Mutating a nanobody against the Rho-binding antiterminator

The target is the Rho-binding antiterminator from a Saprospiraceae bacterium: MPDRTPYRPISCSFYDELELAALQQRLCLVHFRDEEGGELRVQSRIRQLLTRDGEEFLQLDTGEWVRLDRLIAIDDKRLEHYC

The starting nanobody, numbered sequentially rather than by an antibody scheme, is: EVKLVESGGGLVQPGGSLRLSCAASGSSSRMLYLGWYRQTPGKQRDLVADIDIDGKADYGDSVKGRFTISRDNTKNTVYLQMNSLKPEDTAVYYCYGVDDYMRNYWGQGTQVTVSS

All structures and changes in binding here are computed, and none is confirmed by measurement.

Q: The binder's N104, in CDR3, lies against target E64 and hydrogen-bonds to the backbone of target W65. Is N104S likely to strengthen binding?

A: No, it probably weakens it. The variant cannot be placed reliably on the target. Serine may be too short to replace asparagine's contacts.

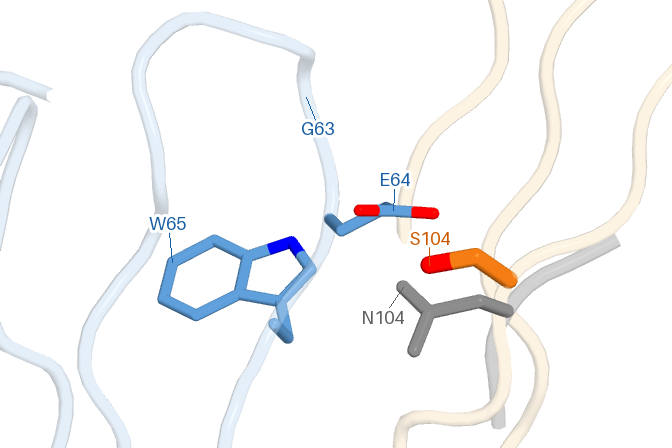
N104S near target G63, E64 and W65, with the old side chain gray, the new one orange and target residues blue. Dashes in these pictures mark polar contacts in a single prediction; a bond that most other predictions lack is treated as absent in the text.

Q: The binder's Y101, in CDR3, rests on target P2, and its backbone hydrogen-bonds to target R4. Assume Y101L is introduced. Is binding predicted to drop?

A: Yes, it is predicted to drop, and the pose is uncertain. Aromatic rings stack well on proline, which leucine may not imitate.

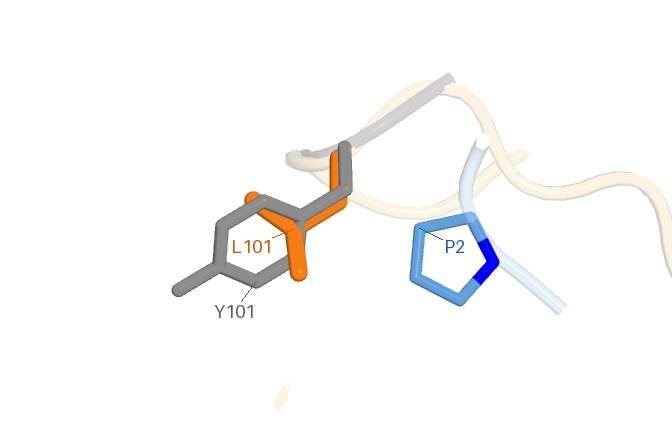
Y101L near target P2.

Q: The binder's D58, in CDR2, forms a salt bridge with target R47, while its N104 touches target E64 and W65. Gain, loss or no change from D58P with N104R?

A: A large predicted loss, with no dependable pose. Proline may distort the backbone and arginine may be too bulky, but their effects cannot be separated.

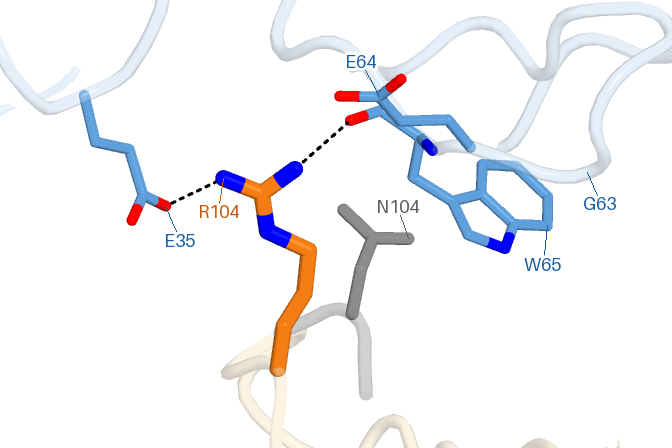
N104R near target E35, G63, E64 and W65.

Q: The binder's R103, in CDR3, has no lasting contact with the target. Is R103F likely to strengthen binding?

A: Yes, likely. Phenylalanine settles against target P2, R4 and E35. The ring probably buries surface there while removing a positive charge near target R4. This variant becomes the best design so far.

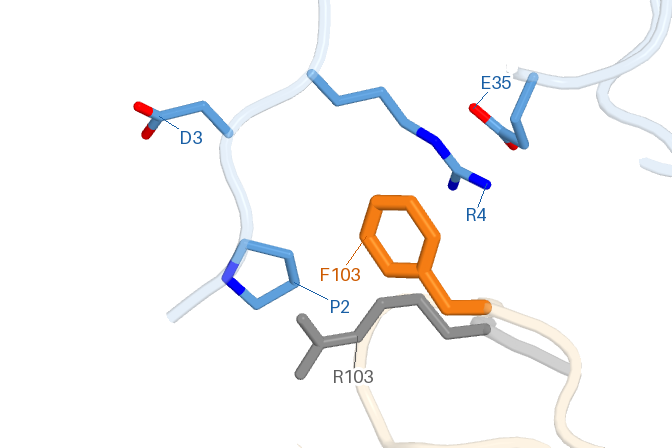
R103F near target P2, D3, R4 and E35.

Q: The binder's Y33, in CDR1, leans on target W65, and its D50, in CDR2, forms a salt bridge with target R47. Assume Y33H and D50W are introduced. Is binding predicted to drop?

A: Yes, it is predicted to drop sharply, leaving the pose unresolved. Histidine offers less hydrophobic surface, and tryptophan replaces a charge partner with bulk. Either could be responsible.

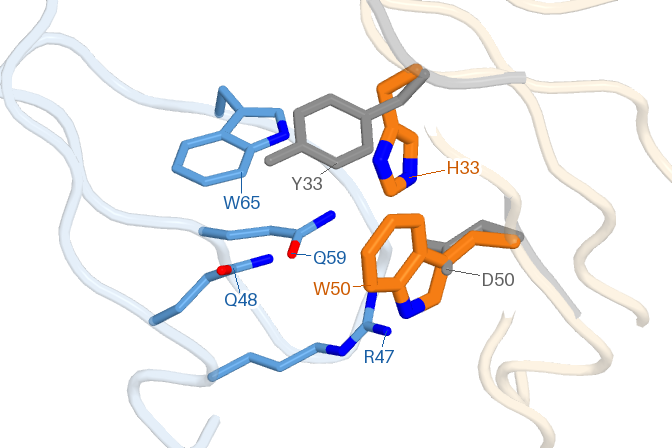
D50W and Y33H, laid onto the earlier design's pose, near target R47, Q48, Q59 and W65.

Q: The binder's D58 pairs with target R47, and its F103 covers target P2, R4 and E35. Gain, loss or no change from D58S with F103R?

A: A large predicted loss, without a trustworthy pose. Restoring arginine presumably gives up the ring's benefit, though serine may contribute too. The best design so far keeps D58 and F103.

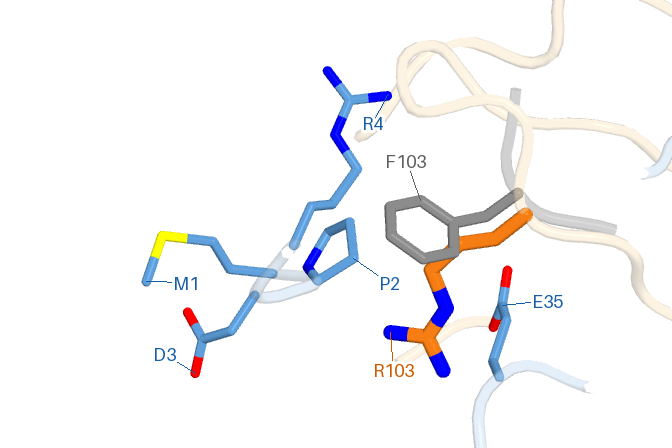
F103R near target M1, P2, D3, R4 and E35.

Q: The binder's Y96, in CDR3, lies on target G63 and hydrogen-bonds to that residue's backbone and to target W65. Is Y96H likely to strengthen binding?

A: Yes, likely. Histidine stays against G63 but loses those hydrogen bonds, while the binder's N104 and W106 gain bonds to target E64. The smaller ring may let its neighbours fit better. Y96H joins R103F in the best design so far.

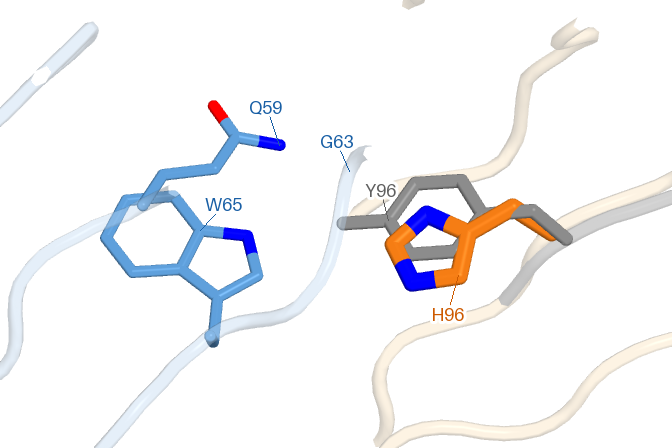
Y96H near target Q59, G63 and W65.

Q: The binder's D100, in CDR3, holds target R52 through a backbone hydrogen bond and a salt bridge. Assume D100E is introduced. Is binding predicted to drop?

A: No, it is predicted to stay level. The salt bridge disappears but the backbone bond survives, suggesting that the charge pair adds little. D100 stays.

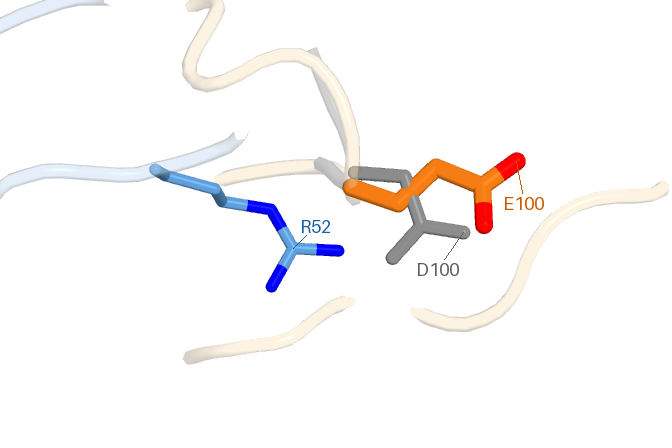
D100E near target R52.

Q: The binder's Y33 and, in CDR3, its V98 both touch target W65. Gain, loss or no change from Y33F with V98A?

A: A predicted gain. Phenylalanine contacts target L50 as well as W65, while alanine only grazes W65. Elsewhere, binder R45 gains a salt bridge to target E64, binder D50 a hydrogen bond to target Q59, and binder H96 one to the backbone of target G63. The hydrogen bonds from binder N104 and W106 to E64 are lost.

Dropping the hydroxyl may suit this hydrophobic patch, and alanine may make room, but neither mutation is tested alone. Both enter the best design so far.

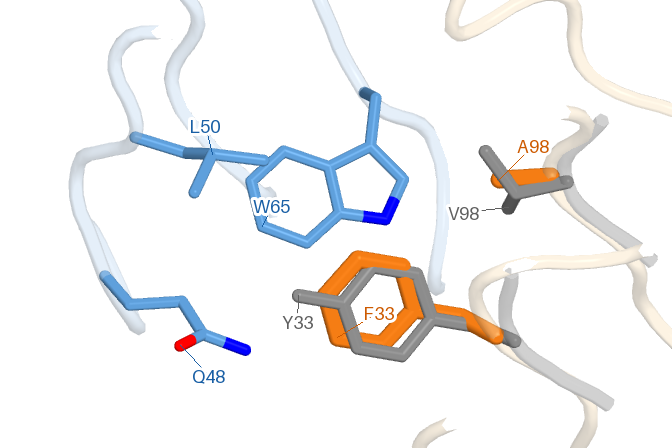
Y33F and V98A near target Q48, L50 and W65.

Q: The binder's R30, in CDR1, has no persistent target contact, while its D58 pairs with target R47. Is R30G with D58W likely to strengthen binding?

A: No, the pair is probably neutral. Glycine makes no steady contact, and tryptophan just brushes target Q48. Binder Y37 and D50 also lose their bonds to R47, so the contacts do not explain the level result. Neither mutation is kept.

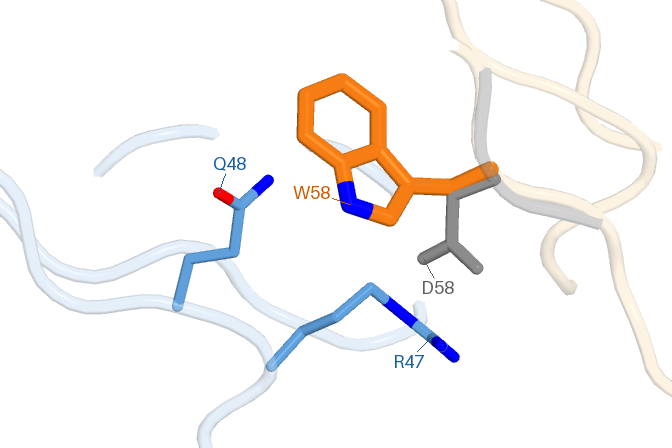
D58W near target R47 and Q48.

Q: The binder's M102, in CDR3, nestles among target L50, R52, F57 and W65. Assume M102Y is introduced. Is binding predicted to drop?

A: Yes, it is predicted to drop. Tyrosine touches the same residues and adds a hydrogen bond to R52. However, binder L32 loses contact with R52, binder F33 with L50, and binder D50 with target Q59. The rigid ring probably displaces neighbours that flexible methionine accommodates.

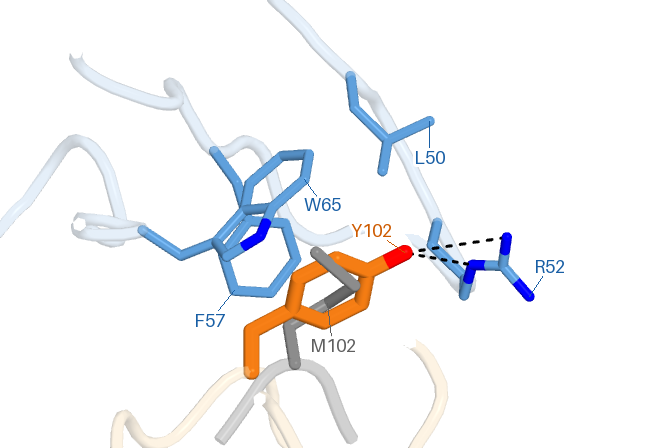
M102Y near target L50, R52, F57 and W65.

Q: The binder's D58 still has its salt bridge to target R47. Gain, loss or no change from D58W alone?

A: No change is predicted. Tryptophan gives up the bridge and only skims target Q48. That bridge seems dispensable here, perhaps because binder D50 also pairs with R47. The mutation is not adopted.

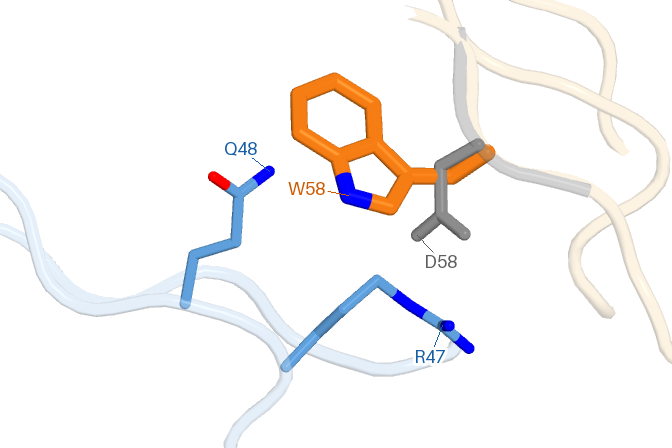
D58W near target R47 and Q48.

Q: The binder's D100 meets target R52 with both backbone and side chain. With F33 and A98 now present, is D100E likely to strengthen binding?

A: No, it is probably neutral. Only the backbone bond to R52 remains, and a new contact between binder Y101 and target M1 brings no evident benefit. D100 is retained.

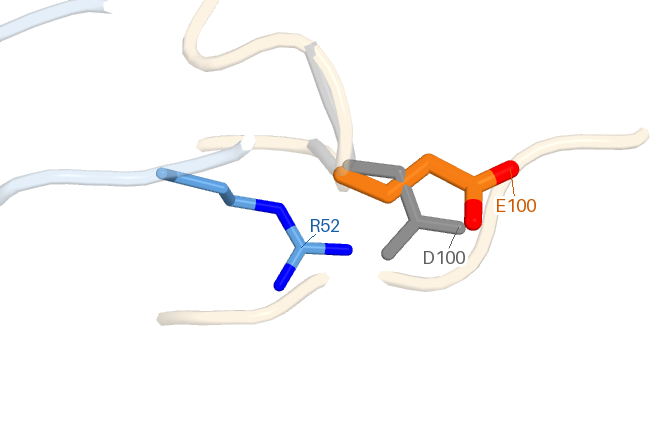
D100E near target R52.

Q: Assume D100G is introduced, removing the binder side chain that pairs with target R52. Is binding predicted to drop?

A: No, it is predicted to stay level. Even glycine keeps the backbone hydrogen bond, which suggests that the main chain does the useful work here. The best design so far is unchanged.

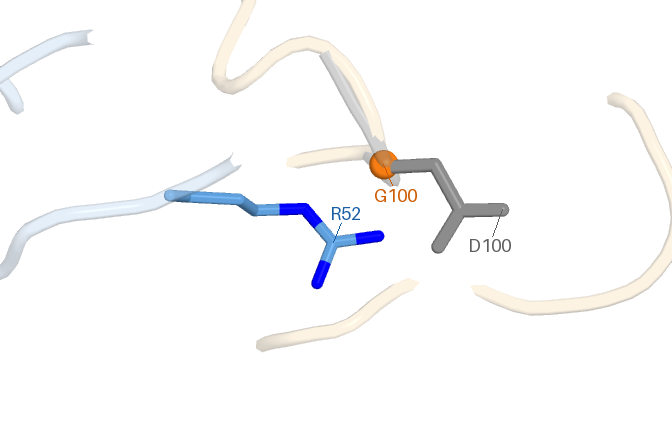
D100G near target R52.

Q: The binder's S28, in CDR1, has no stable target contact, while its D100 bonds to target R52. Gain, loss or no change from S28G with D100E?

A: No change is predicted. Glycine does not engage the target, and glutamate again keeps just the backbone bond, apparently enough. Neither is carried forward.

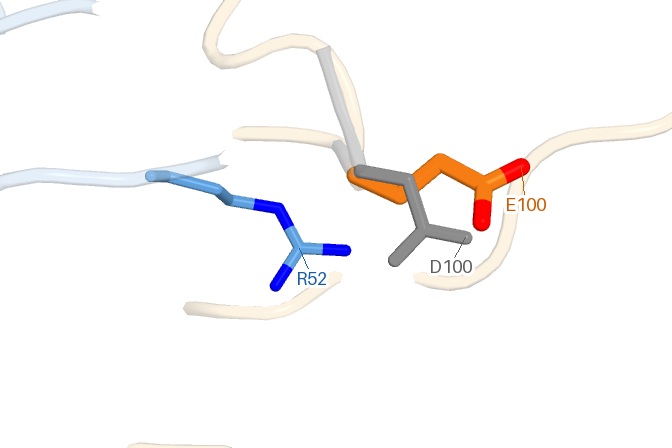
D100E near target R52.

Q: Is S28G alone, at that same non-contacting binder position, likely to strengthen binding?

A: No, it is probably neutral, presumably because glycine also stays clear of the target. A backbone hydrogen bond appears between binder L47 and target D61, without apparent benefit. S28 stays.

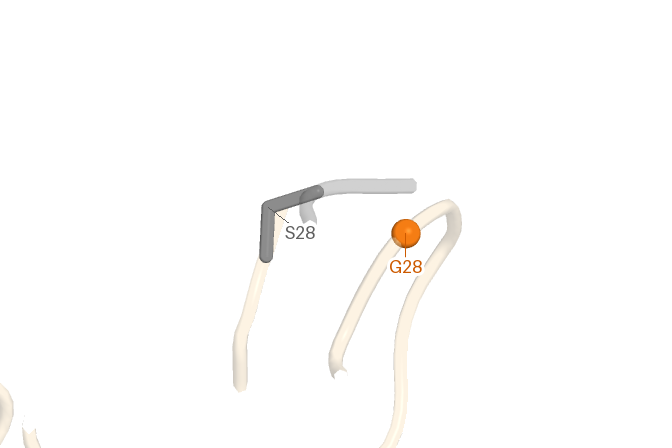
S28G, with no target residue close enough to draw.

Q: The binder's D54, in CDR2, makes no consistent contact with the target. Assume D54G is introduced. Is binding predicted to drop?

A: No, it is predicted to stay level. Glycine forms no steady contact either, so there is probably little to lose or gain. D54 stays.

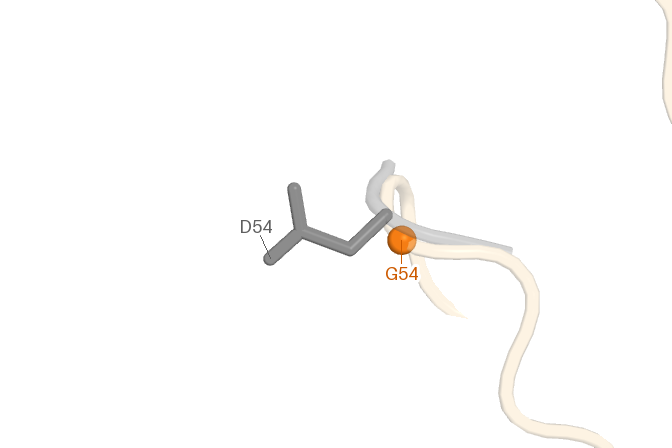
D54G, with no target residue close enough to draw.

The best design overall carries Y33F, Y96H, V98A and R103F. It has a confidently modelled interface and is predicted to bind far better than the start.

Its sequence is: EVKLVESGGGLVQPGGSLRLSCAASGSSSRMLFLGWYRQTPGKQRDLVADIDIDGKADYGDSVKGRFTISRDNTKNTVYLQMNSLKPEDTAVYYCHGADDYMFNYWGQGTQVTVSS

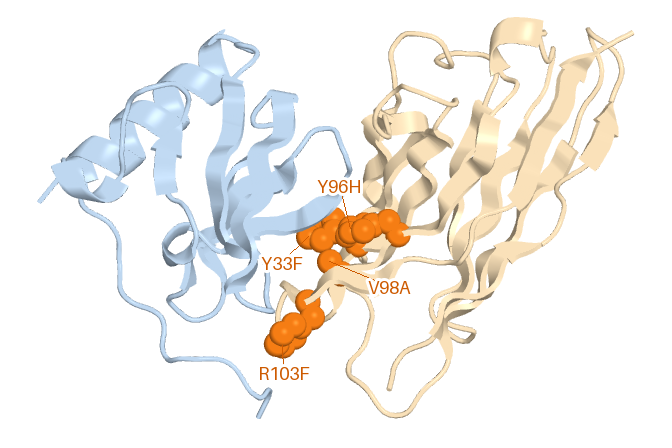
The final complex, with the target pale blue, the binder pale orange and side chains that differ from the start as orange spheres.

What does this target want from a binder? The predictions favor hydrophobic cover for target L50, F57 and W65, with flexible methionine at binder position 102 and phenylalanine at 33 paired with alanine at 98. They favor aromatic rings at binder positions 101 and 103 against target P2, histidine at 96 over target G63, and asparagine at 104 beside the backbone of target W65.

The modelled interface also uses the binder's framework residues Y37, Q44, R45 and W106 along target T62 to E64, though these are never varied. Binder D50 is worth keeping opposite target R47, with the caveat that it is only changed alongside another residue. At binder position 100, the backbone bond seems to matter more than the side chain, while 28 and 54 tolerate glycine and 58 tolerates tryptophan.

The predictions argue against serine at binder position 104, leucine at 101, tyrosine at 102 and arginine at 103, and against the pairs D58P with N104R and Y33H with D50W. Overall, they favor a close fit among neighbouring side chains over an extra hydrogen bond or salt bridge.